# Designing a minibinder against peptide deformylase

The starting design, an 89-residue minibinder, covered an exposed β-strand and a neighbouring hydrophobic patch on peptide deformylase from Candidatus Vidania fulgoroideae. All structures and outcomes here were computed by a structure prediction model rather than measured, and real binding may differ.

Target sequence: MLLFFYLSSMKIFFPDKLLFKKSKKVKNYKKINNILRIMKKEIKNYKEYVAISSVQIGYLKRIFIVKNILNKKYYTFINPKILWKSKIKKYSYEGCISIPNFYNKILRNREILLETYCEKKIYHKFFFKNFFSFCVQHEIDHLNGKLINMV

Starting binder sequence: MRALSLPSDAAVFSDADFKDRVRRLFDGLDMSGFDENVRLLDSGDNYSVYSWTSPDTGDRYLLIFYYDEDDNSFLAFYRIDDDDDDDVF

Co-folded model of the target and the binder:
């Protein structure tokens, strides 16, 4: 029984099969607090990484978090959906926690409009440009089973 | 090269690009009297925070704008209640 607690906090690395699966929508927002706690714990140890998706810690739920540059807290994105993408694209240089020491140049939409929910189930809209747009597209790719070595 | 003070947030409201982005966020909401219904709550070098009250419903919303000298930006929009005002700043 105690061994199961250690397994629930593991990071998932390429080529683990979970990374290629599509994550499911969150229906019960009261059951995700432990997932959020683990995600924050894992991302805290990486200065150069600003975001993590729940699949990267073994949970196939449509959740990612981004470090909040304004207050040292986290923005939580639950059931995110891109509503609009700019036609203009730019190259983004990206790394991934799940593929250590791998970096790739990825063509991304320069701007996106996103709808999502926070952990309190409050509806949010975001307009993102450049780095923030690339970051969010990267995390949504994880939720769709896509990694930077496949795009 | 000189560091730009471009993120002056007076420019945020007078900028046609900003107004277009806000309109996209407010899709389906009545923006009549936008300037009269928006309130600045906080600002710093690279960000500003506003509340907006819908004239149709009376619902209050938060608008968070951030951008830096590398032209990275986001604009967040969401409905607030009394508890959420304290958590944004």
């Amino acid at each position: 029984m105690l061994l199961f607690f250690y397994l629930s906090s593991m990071k998932i690395f390429f080529p683990d099969k979970l990374l290629f699966k599509k994550s499911k929508k969150v229906k019960n927002y009261k059951k995700i607090n432990n997932i959020l706690r683990i995600m924050k714990k894992e991302i805290k140890n990486y200065k150069e990484y600003v975001a993590i998706s729940s699949v990267q810690i073994g949970y196939l739920k449509r959740i990612f978090i981004v470090k909040n540059i304004l207050n040292k807290k986290y923005y939580t994105f639950i059931n995110p959906k891109i509503l609009w993408k700019s036609k203009i694209k730019k190259y983004s240089y990206e790394g991934c926690i799940s593929i250590p020491n791998f970096y790739n140049k990825i063509l991304r939409n320069r701007e996106i409009l996103l709808e999502t929910y926070c952990e309190k189930k409050i509806y949010h809209k975001f307009f993102f440009k450049n780095f923030f747009s690339f970051c969010v597209q990267h995390e949504i790719d994880h939720l769709n089973g896509k990694l930077i070595n496949m795009v | 090269m000189r560091a730009l003070s471009l993120p002056s947030d007076a420019a945020v409201f007078s900028d046609a690009d900003f107004k277009d982005r806000v309109r996209r966020l407010f899709d389906g909401l009545d923006m009549s009297g936008f300037d009269e219904n928006v309130r600045l709550l906080d600002s710093g070098d690279n960000y500003s925070v506003y509340s907006w009250t819908s004239p149709d419903t009376g619902d209050r919303y938060l608008l968070i704008f951030y951008y830096d000298e590398d032209d990275n930006s986001f604009l967040a929009f969401y409905r607030i209640d009394d508890d959420d005002d304290d958590d944004v700043f």

The binder's fifth strand paired with the target strand through backbone hydrogen bonds from Ser73, Leu75 and Phe77 to target Lys129, Phe127 and Lys125, respectively. Tyr47, Tyr66 and Phe74 covered the patch formed by target Ile69, Leu70, Phe128 and Phe132, while the binder's first helix lay against target Trp84 and Phe127. Throughout, residues belong to the binder unless assigned to the target.

1. The first mutant combined Ala3 to Pro, Arg24 to Met, Leu25 to Val and Asp70 to Lys. It was expected to be a stronger binder and became the current lead. On the helix, Arg24 had rested on target Trp84, whereas Met24 also reached target Leu113 and Phe127, a nonpolar surface suited to its flexible side chain. The shorter Val25 kept contact with target Lys125 but lost target Phe126. Position 3 made no steady contact in either form, and position 70 only grazed target Asn130. This comparison alone could not credit any one mutation.

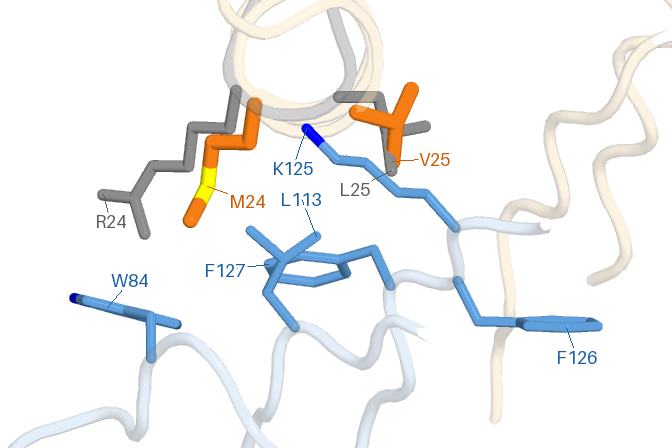
Arg24 to Met and Leu25 to Val near target Trp84, Leu113, Lys125 and Phe127, with old side chains gray, new ones orange and target residues blue. Only one of the repeated predictions is pictured each time, with dashes for its possible hydrogen bonds; some don't hold up in repeat predictions, and the text doesn't count them.

2. Val25 to Tyr, Tyr47 to Met, Phe74 to Ile and Asp86 to Tyr were together predicted to be very harmful. The binder could no longer be placed reliably. Val25 had touched target Lys125, Tyr47 target Leu70, and Phe74 target Phe128 and Phe132, while Asp86 had no steady partner. Taking two aromatic rings off the hydrophobic patch may have contributed.

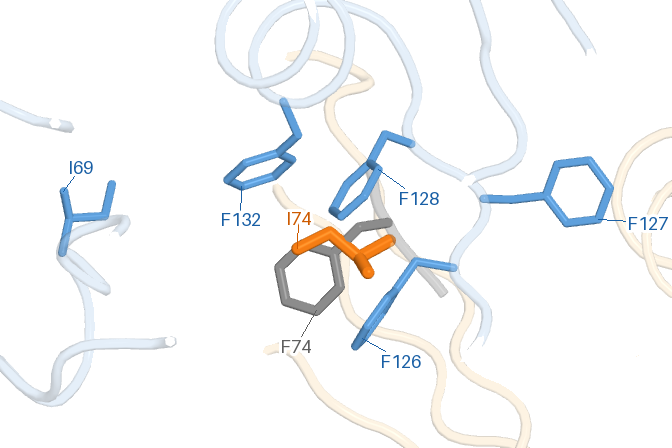
Phe74 to Ile, with target Ile69, Phe128 and Phe132.

3. The calculation strongly disfavored the combination of Met24 to Gly, Leu75 to Lys, Ala76 to Pro and Phe77 to Leu, and gave no dependable complex. Glycine removed the side chain that had covered target Trp84. The other mutations fell in the pairing strand, where Ala76 had met target Phe126. Proline lacks an amide hydrogen and fits β-strands poorly, so it may have disturbed the pairing.

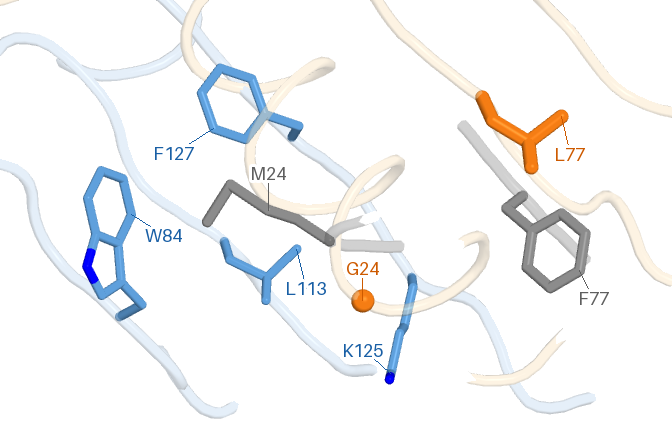
Phe77 to Leu and Met24 to Gly, superimposed on the earlier pose, with target Trp84, Leu113, Lys125 and Phe127.

4. Reverting Met24 to Arg alone had a negative predicted effect. Arginine retained the contacts with target Trp84 and Phe127 but not target Leu113. Although Val25 gained a backbone hydrogen bond to target Lys125, methionine's broader nonpolar contact apparently mattered more in this background.

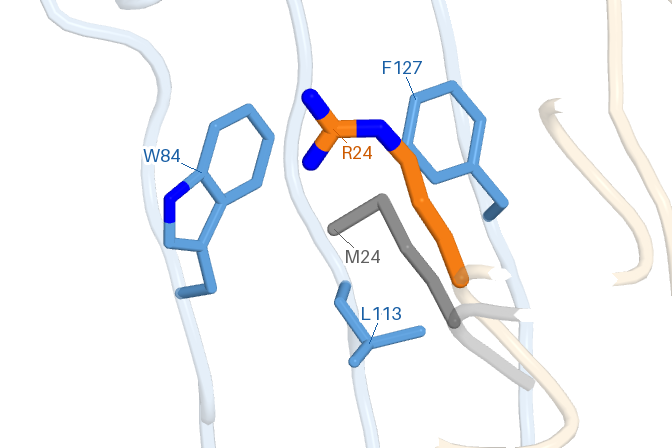
Met24 to Arg beside target Trp84, Leu113 and Phe127.

5. A mutant carrying Met24 to Val, Asp27 to Tyr, Asp71 to Ser and Val88 to Asp was expected to be a much weaker binder. Its position on the target was uncertain. Asp27 and Asp71 had formed salt bridges with target Lys125 and Lys129, which neutral replacements could not supply, and valine offered less reach than Met24. Val88 had only brushed target Asn71. The individual effects could not be separated.

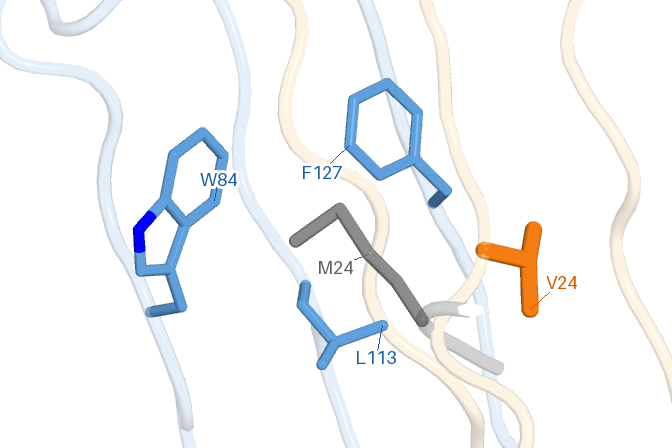
Met24 to Val, overlaid on the earlier pose, with target Trp84, Leu113 and Phe127.

6. For Tyr66 to Leu, Ser73 to Gln, Tyr78 to Val and Phe89 to His, the joint predicted effect was strongly negative. No reliable arrangement emerged. Tyr66 had spanned target Ile69, Leu70 and Phe132, Tyr78 had met target His124, and Phe89 target Tyr75. Shrinking all three plausibly cost packing, whereas glutamine could in principle have kept the backbone bond of Ser73.

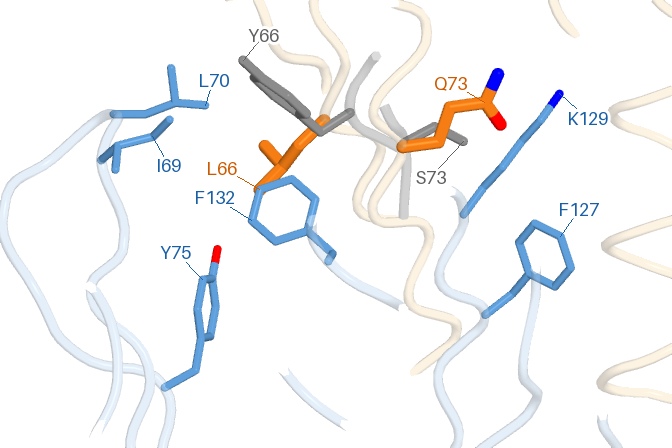
Ser73 to Gln and Tyr66 to Leu, with target Ile69, Leu70, Lys129 and Phe132.

7. Phe74 to Trp, Leu75 to Tyr, Arg79 to Leu and Val88 to Ser were heavily disfavored by the calculation, which left the binder's placement unresolved. Tryptophan may have been too bulky for the site of Phe74 against target Phe128 and Phe132. However, the strand-pairing Leu75 and the lightly touching Arg79 and Val88 changed too, so the cause remained open.

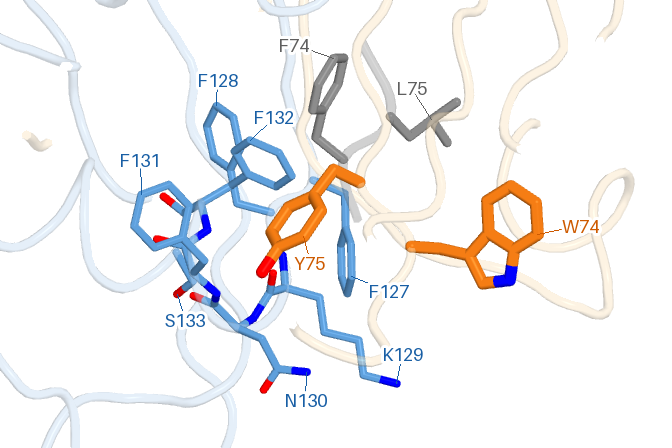
Phe74 to Trp and Leu75 to Tyr, superimposed on the earlier pose, with target Phe127, Phe128 and Phe132.

8. Phe77 to Tyr was predicted to be very harmful. Tyrosine kept the backbone bond to target Lys125 and added packing against it, while Val25 lost its contact and Asp27 its salt bridge with that lysine. The added hydroxyl may have unsettled the neighbouring helix, although these contacts did not clearly explain so large an effect.

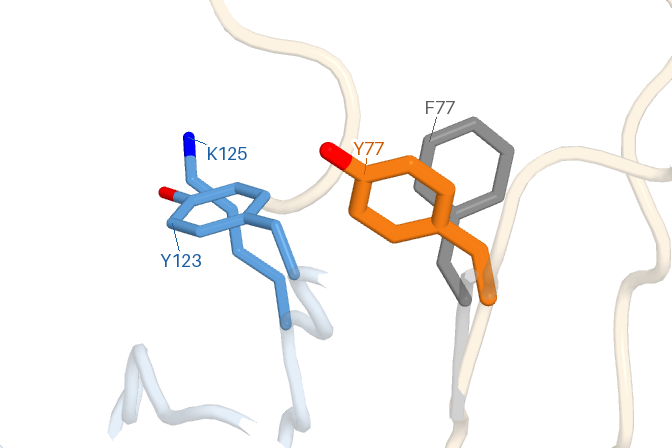
Phe77 to Tyr beside target Tyr123 and Lys125.

9. Asp56 to Ser was predicted to be harmless, but brought no gain and was not kept. Neither side chain made steady contact with the target, suggesting that this loop charge mattered little.

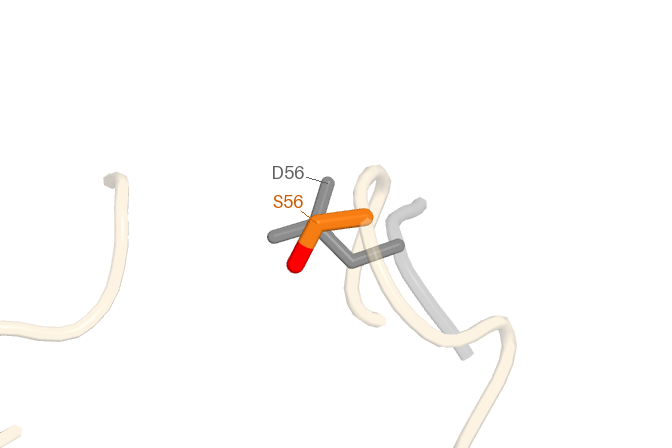
Asp56 to Ser, with no target residue close enough to draw.

10. The predicted effect of Phe89 to Ile was neutral, and the current lead stood. The terminal residue exchanged a contact with target Tyr75 for one with target Leu70, so one hydrophobic contact apparently compensated for the other.

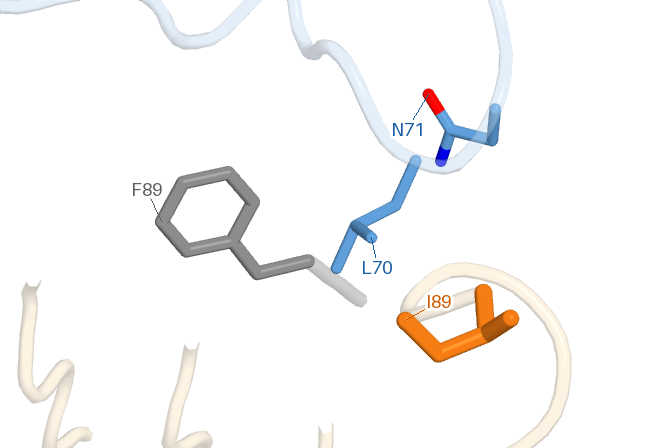
Phe89 to Ile near target Leu70 and Asn71, with the old binder overlaid on the new pose.

11. With Phe74 to Val, the design was expected to be a far weaker binder. Valine still touched target Phe128 and Phe132 and added target Ile69 and Leu70, but the binder shifted. Val25 gained contacts, while Met24 lost target Leu113, Tyr47 lost target Leu70, and the Asp27 salt bridge opened. The larger, flat ring had probably held the binder in a better overall fit.

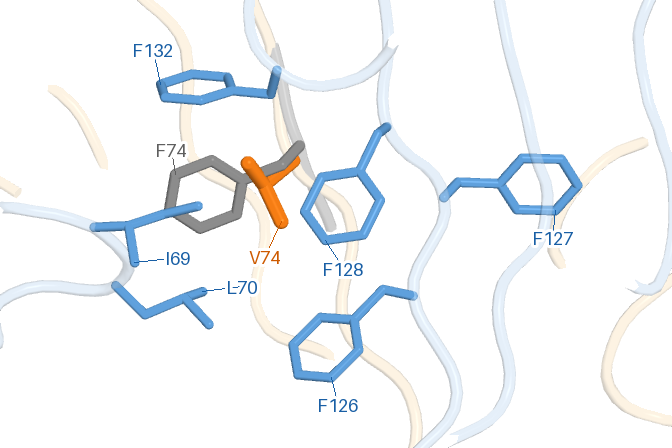
Phe74 to Val among target Ile69, Leu70, Phe128 and Phe132.

12. The calculation strongly disfavored Arg79 to Ile. This fifth-strand arginine had only skimmed target Ile122 and Tyr123, and isoleucine made no steady contact. Elsewhere, Met24 parted from target Leu113 and Asp27 from target Lys125. The lost direct contact seemed too slight to explain the result.

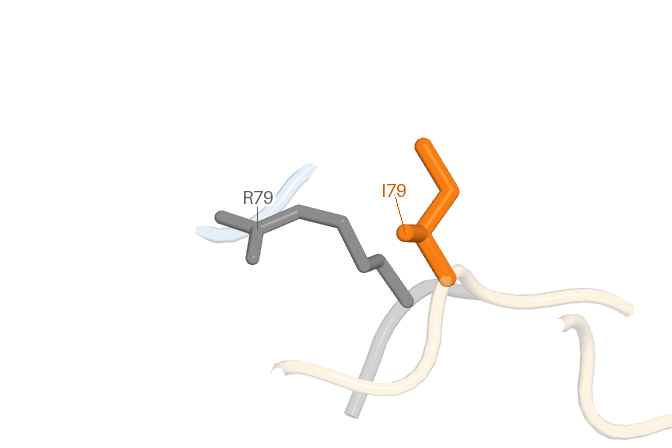
Arg79 to Ile, with no target residue in drawing range.

13. Asp71 to Glu was predicted to be harmful. Glutamate preserved the salt bridge to target Lys129 and the backbone hydrogen bond to target Asn130, but no longer packed against the lysine. With the charge unchanged, the shorter aspartate appeared to fit more snugly.

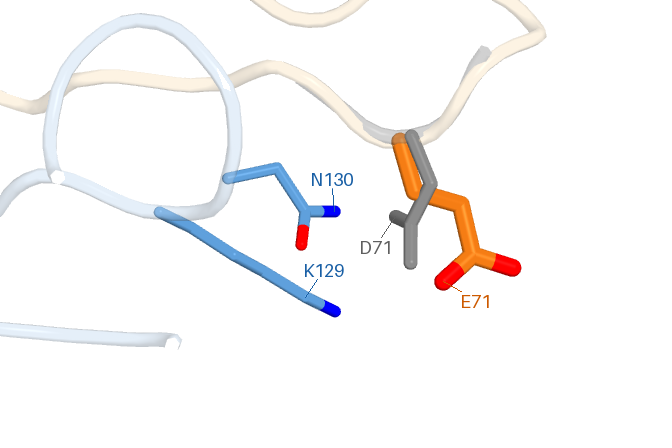
Asp71 to Glu beside target Lys129 and Asn130.

14. Arg21 to Ala had a positive predicted effect, and this mutant became the current lead. Arginine had lain on target Phe127 with its charge close to target Lys129. Alanine, which suits a helix, kept the ring contact and presumably relieved the repulsion. Val25 gained a backbone hydrogen bond to target Lys125, and Phe77 now packed against that residue. The Asp27 salt bridge disappeared, so its loss alone was unlikely to explain the earlier setbacks.

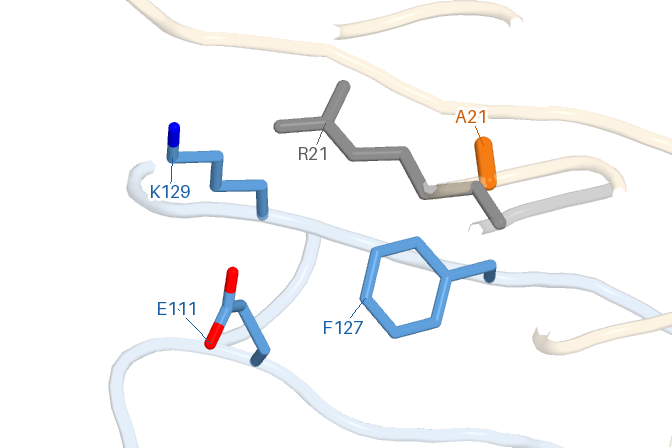
Arg21 to Ala near target Glu111, Phe127 and Lys129.

15. Together, Asp9 to Val, Met24 to Phe, Ser73 to Pro and Arg79 to Met were predicted to be severely harmful. The model found no convincing placement. Proline could not donate a backbone hydrogen bond where Ser73 had paired with target Lys129, making it a plausible but unproven cause. Met24 had lain on target Trp84 and Phe127, while Asp9 and Arg79 had made little or no contact.

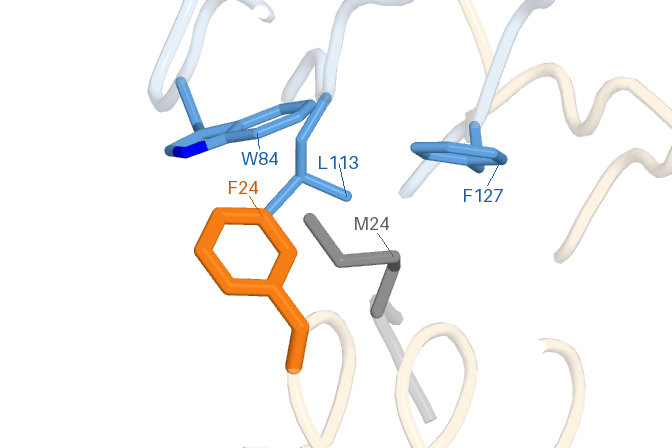
Met24 to Phe, overlaid on the earlier pose, with target Trp84, Leu113 and Phe127.

16. Met1 to Leu was expected to give a weaker binder. Although absent from the starting interface, Met1 in the current lead formed backbone hydrogen bonds with target Val50, Ala51 and Glu139 and nestled against target Glu94, Cys135 and His138. Leucine held none of these contacts steadily, and Phe74 lost a contact with target Tyr75. The site may suit a slender, flexible side chain better than a branched one.

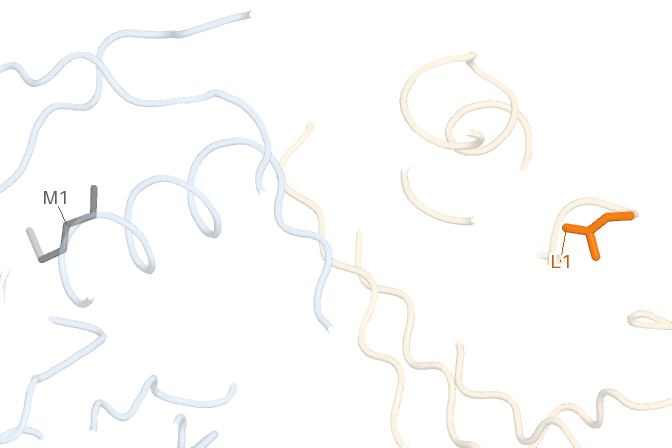
Met1 to Leu, with the old binder overlaid on the new pose and no target residue near enough to draw.

17. Met24 to Arg, now in the Ala21 background, was predicted to be helpful and entered the current lead. Both side chains lay on target Trp84 and Phe127. Arg2 gained a hydrogen bond to the backbone of target Cys96, although Asp20 came near the like charge of target Glu111. Unlike in mutant 4, methionine had no contact with target Leu113 to lose. The removal of Arg21, one helical turn away, may also have made a positive charge easier to accommodate.

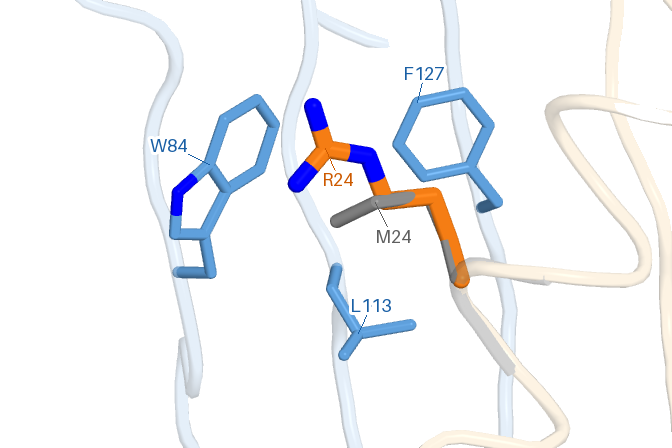
Met24 to Arg, with target Trp84, Leu113 and Phe127.

18. The predicted effect of Val22 to Ala was strongly negative. Neither residue steadily touched the target, but Asp17 lost its salt bridge to target Lys129. Valine may have supported the helix through packing within the binder.

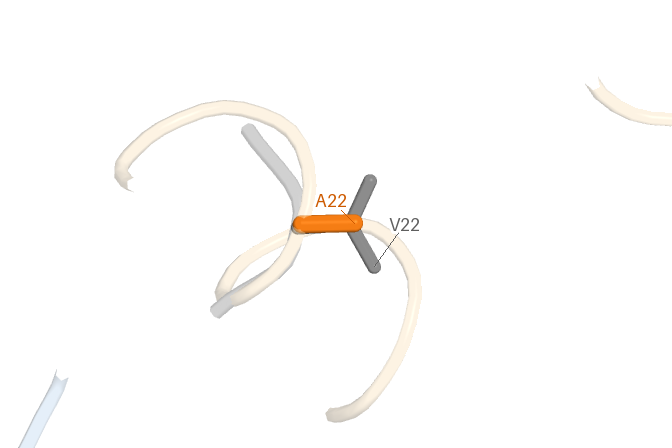
Val22 to Ala, with no target residue close enough to show.

19. Val49 to Leu was also strongly disfavored by the calculation. This third-strand position had no steady target contact before or after, yet Pro7 left target Ile69 and Asp17 lost its salt bridge. The larger side chain possibly disturbed the fold that positioned them.

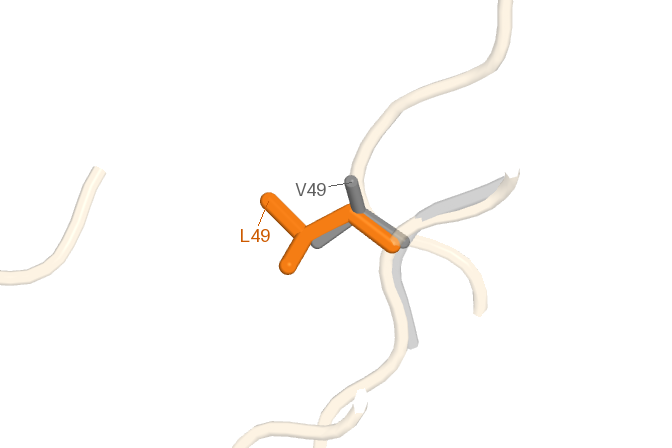
Val49 to Leu, with no target residue within drawing range.

Mutant 17 was the best design overall and was expected to be a much stronger binder than the starting design, with a confidently predicted interface. It retained Ala3 to Pro, Arg21 to Ala, Leu25 to Val and Asp70 to Lys, while position 24 had returned to arginine.

Final binder sequence: MRPLSLPSDAAVFSDADFKDAVRRVFDGLDMSGFDENVRLLDSGDNYSVYSWTSPDTGDRYLLIFYYDEKDNSFLAFYRIDDDDDDDVF

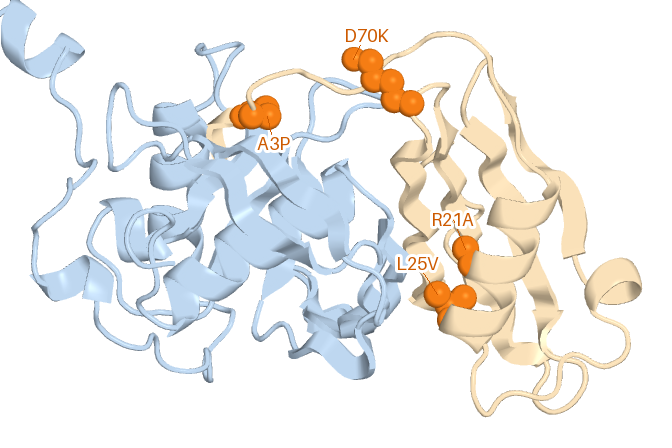
The final complex, with the target pale blue, the binder pale orange and side chains that differ from the start as orange spheres.

The predictions favored a binder that paired with the target strand through positions 73, 75 and 77 and covered the adjacent hydrophobic patch with aromatic rings. Phenylalanine was preferred to valine at 74 and to tyrosine at 77; Tyr47 and Tyr66 were never tested alone. Near target Lys129, the calculation favored a short acid at 71 and a small, uncharged residue at 21. Position 24 suited a long side chain across target Trp84 and Phe127, with arginine preferred once Ala21 was present. The amino terminus supplied another anchor, with methionine favored at 1, Arg2 hydrogen-bonded to target Gly95 and Cys96, and Pro3 ultimately resting on target Val50 and Phe131. The predictions argued against isoleucine in place of Arg79, against shrinking Val22 or enlarging Val49 and, less certainly, against proline in the pairing strand.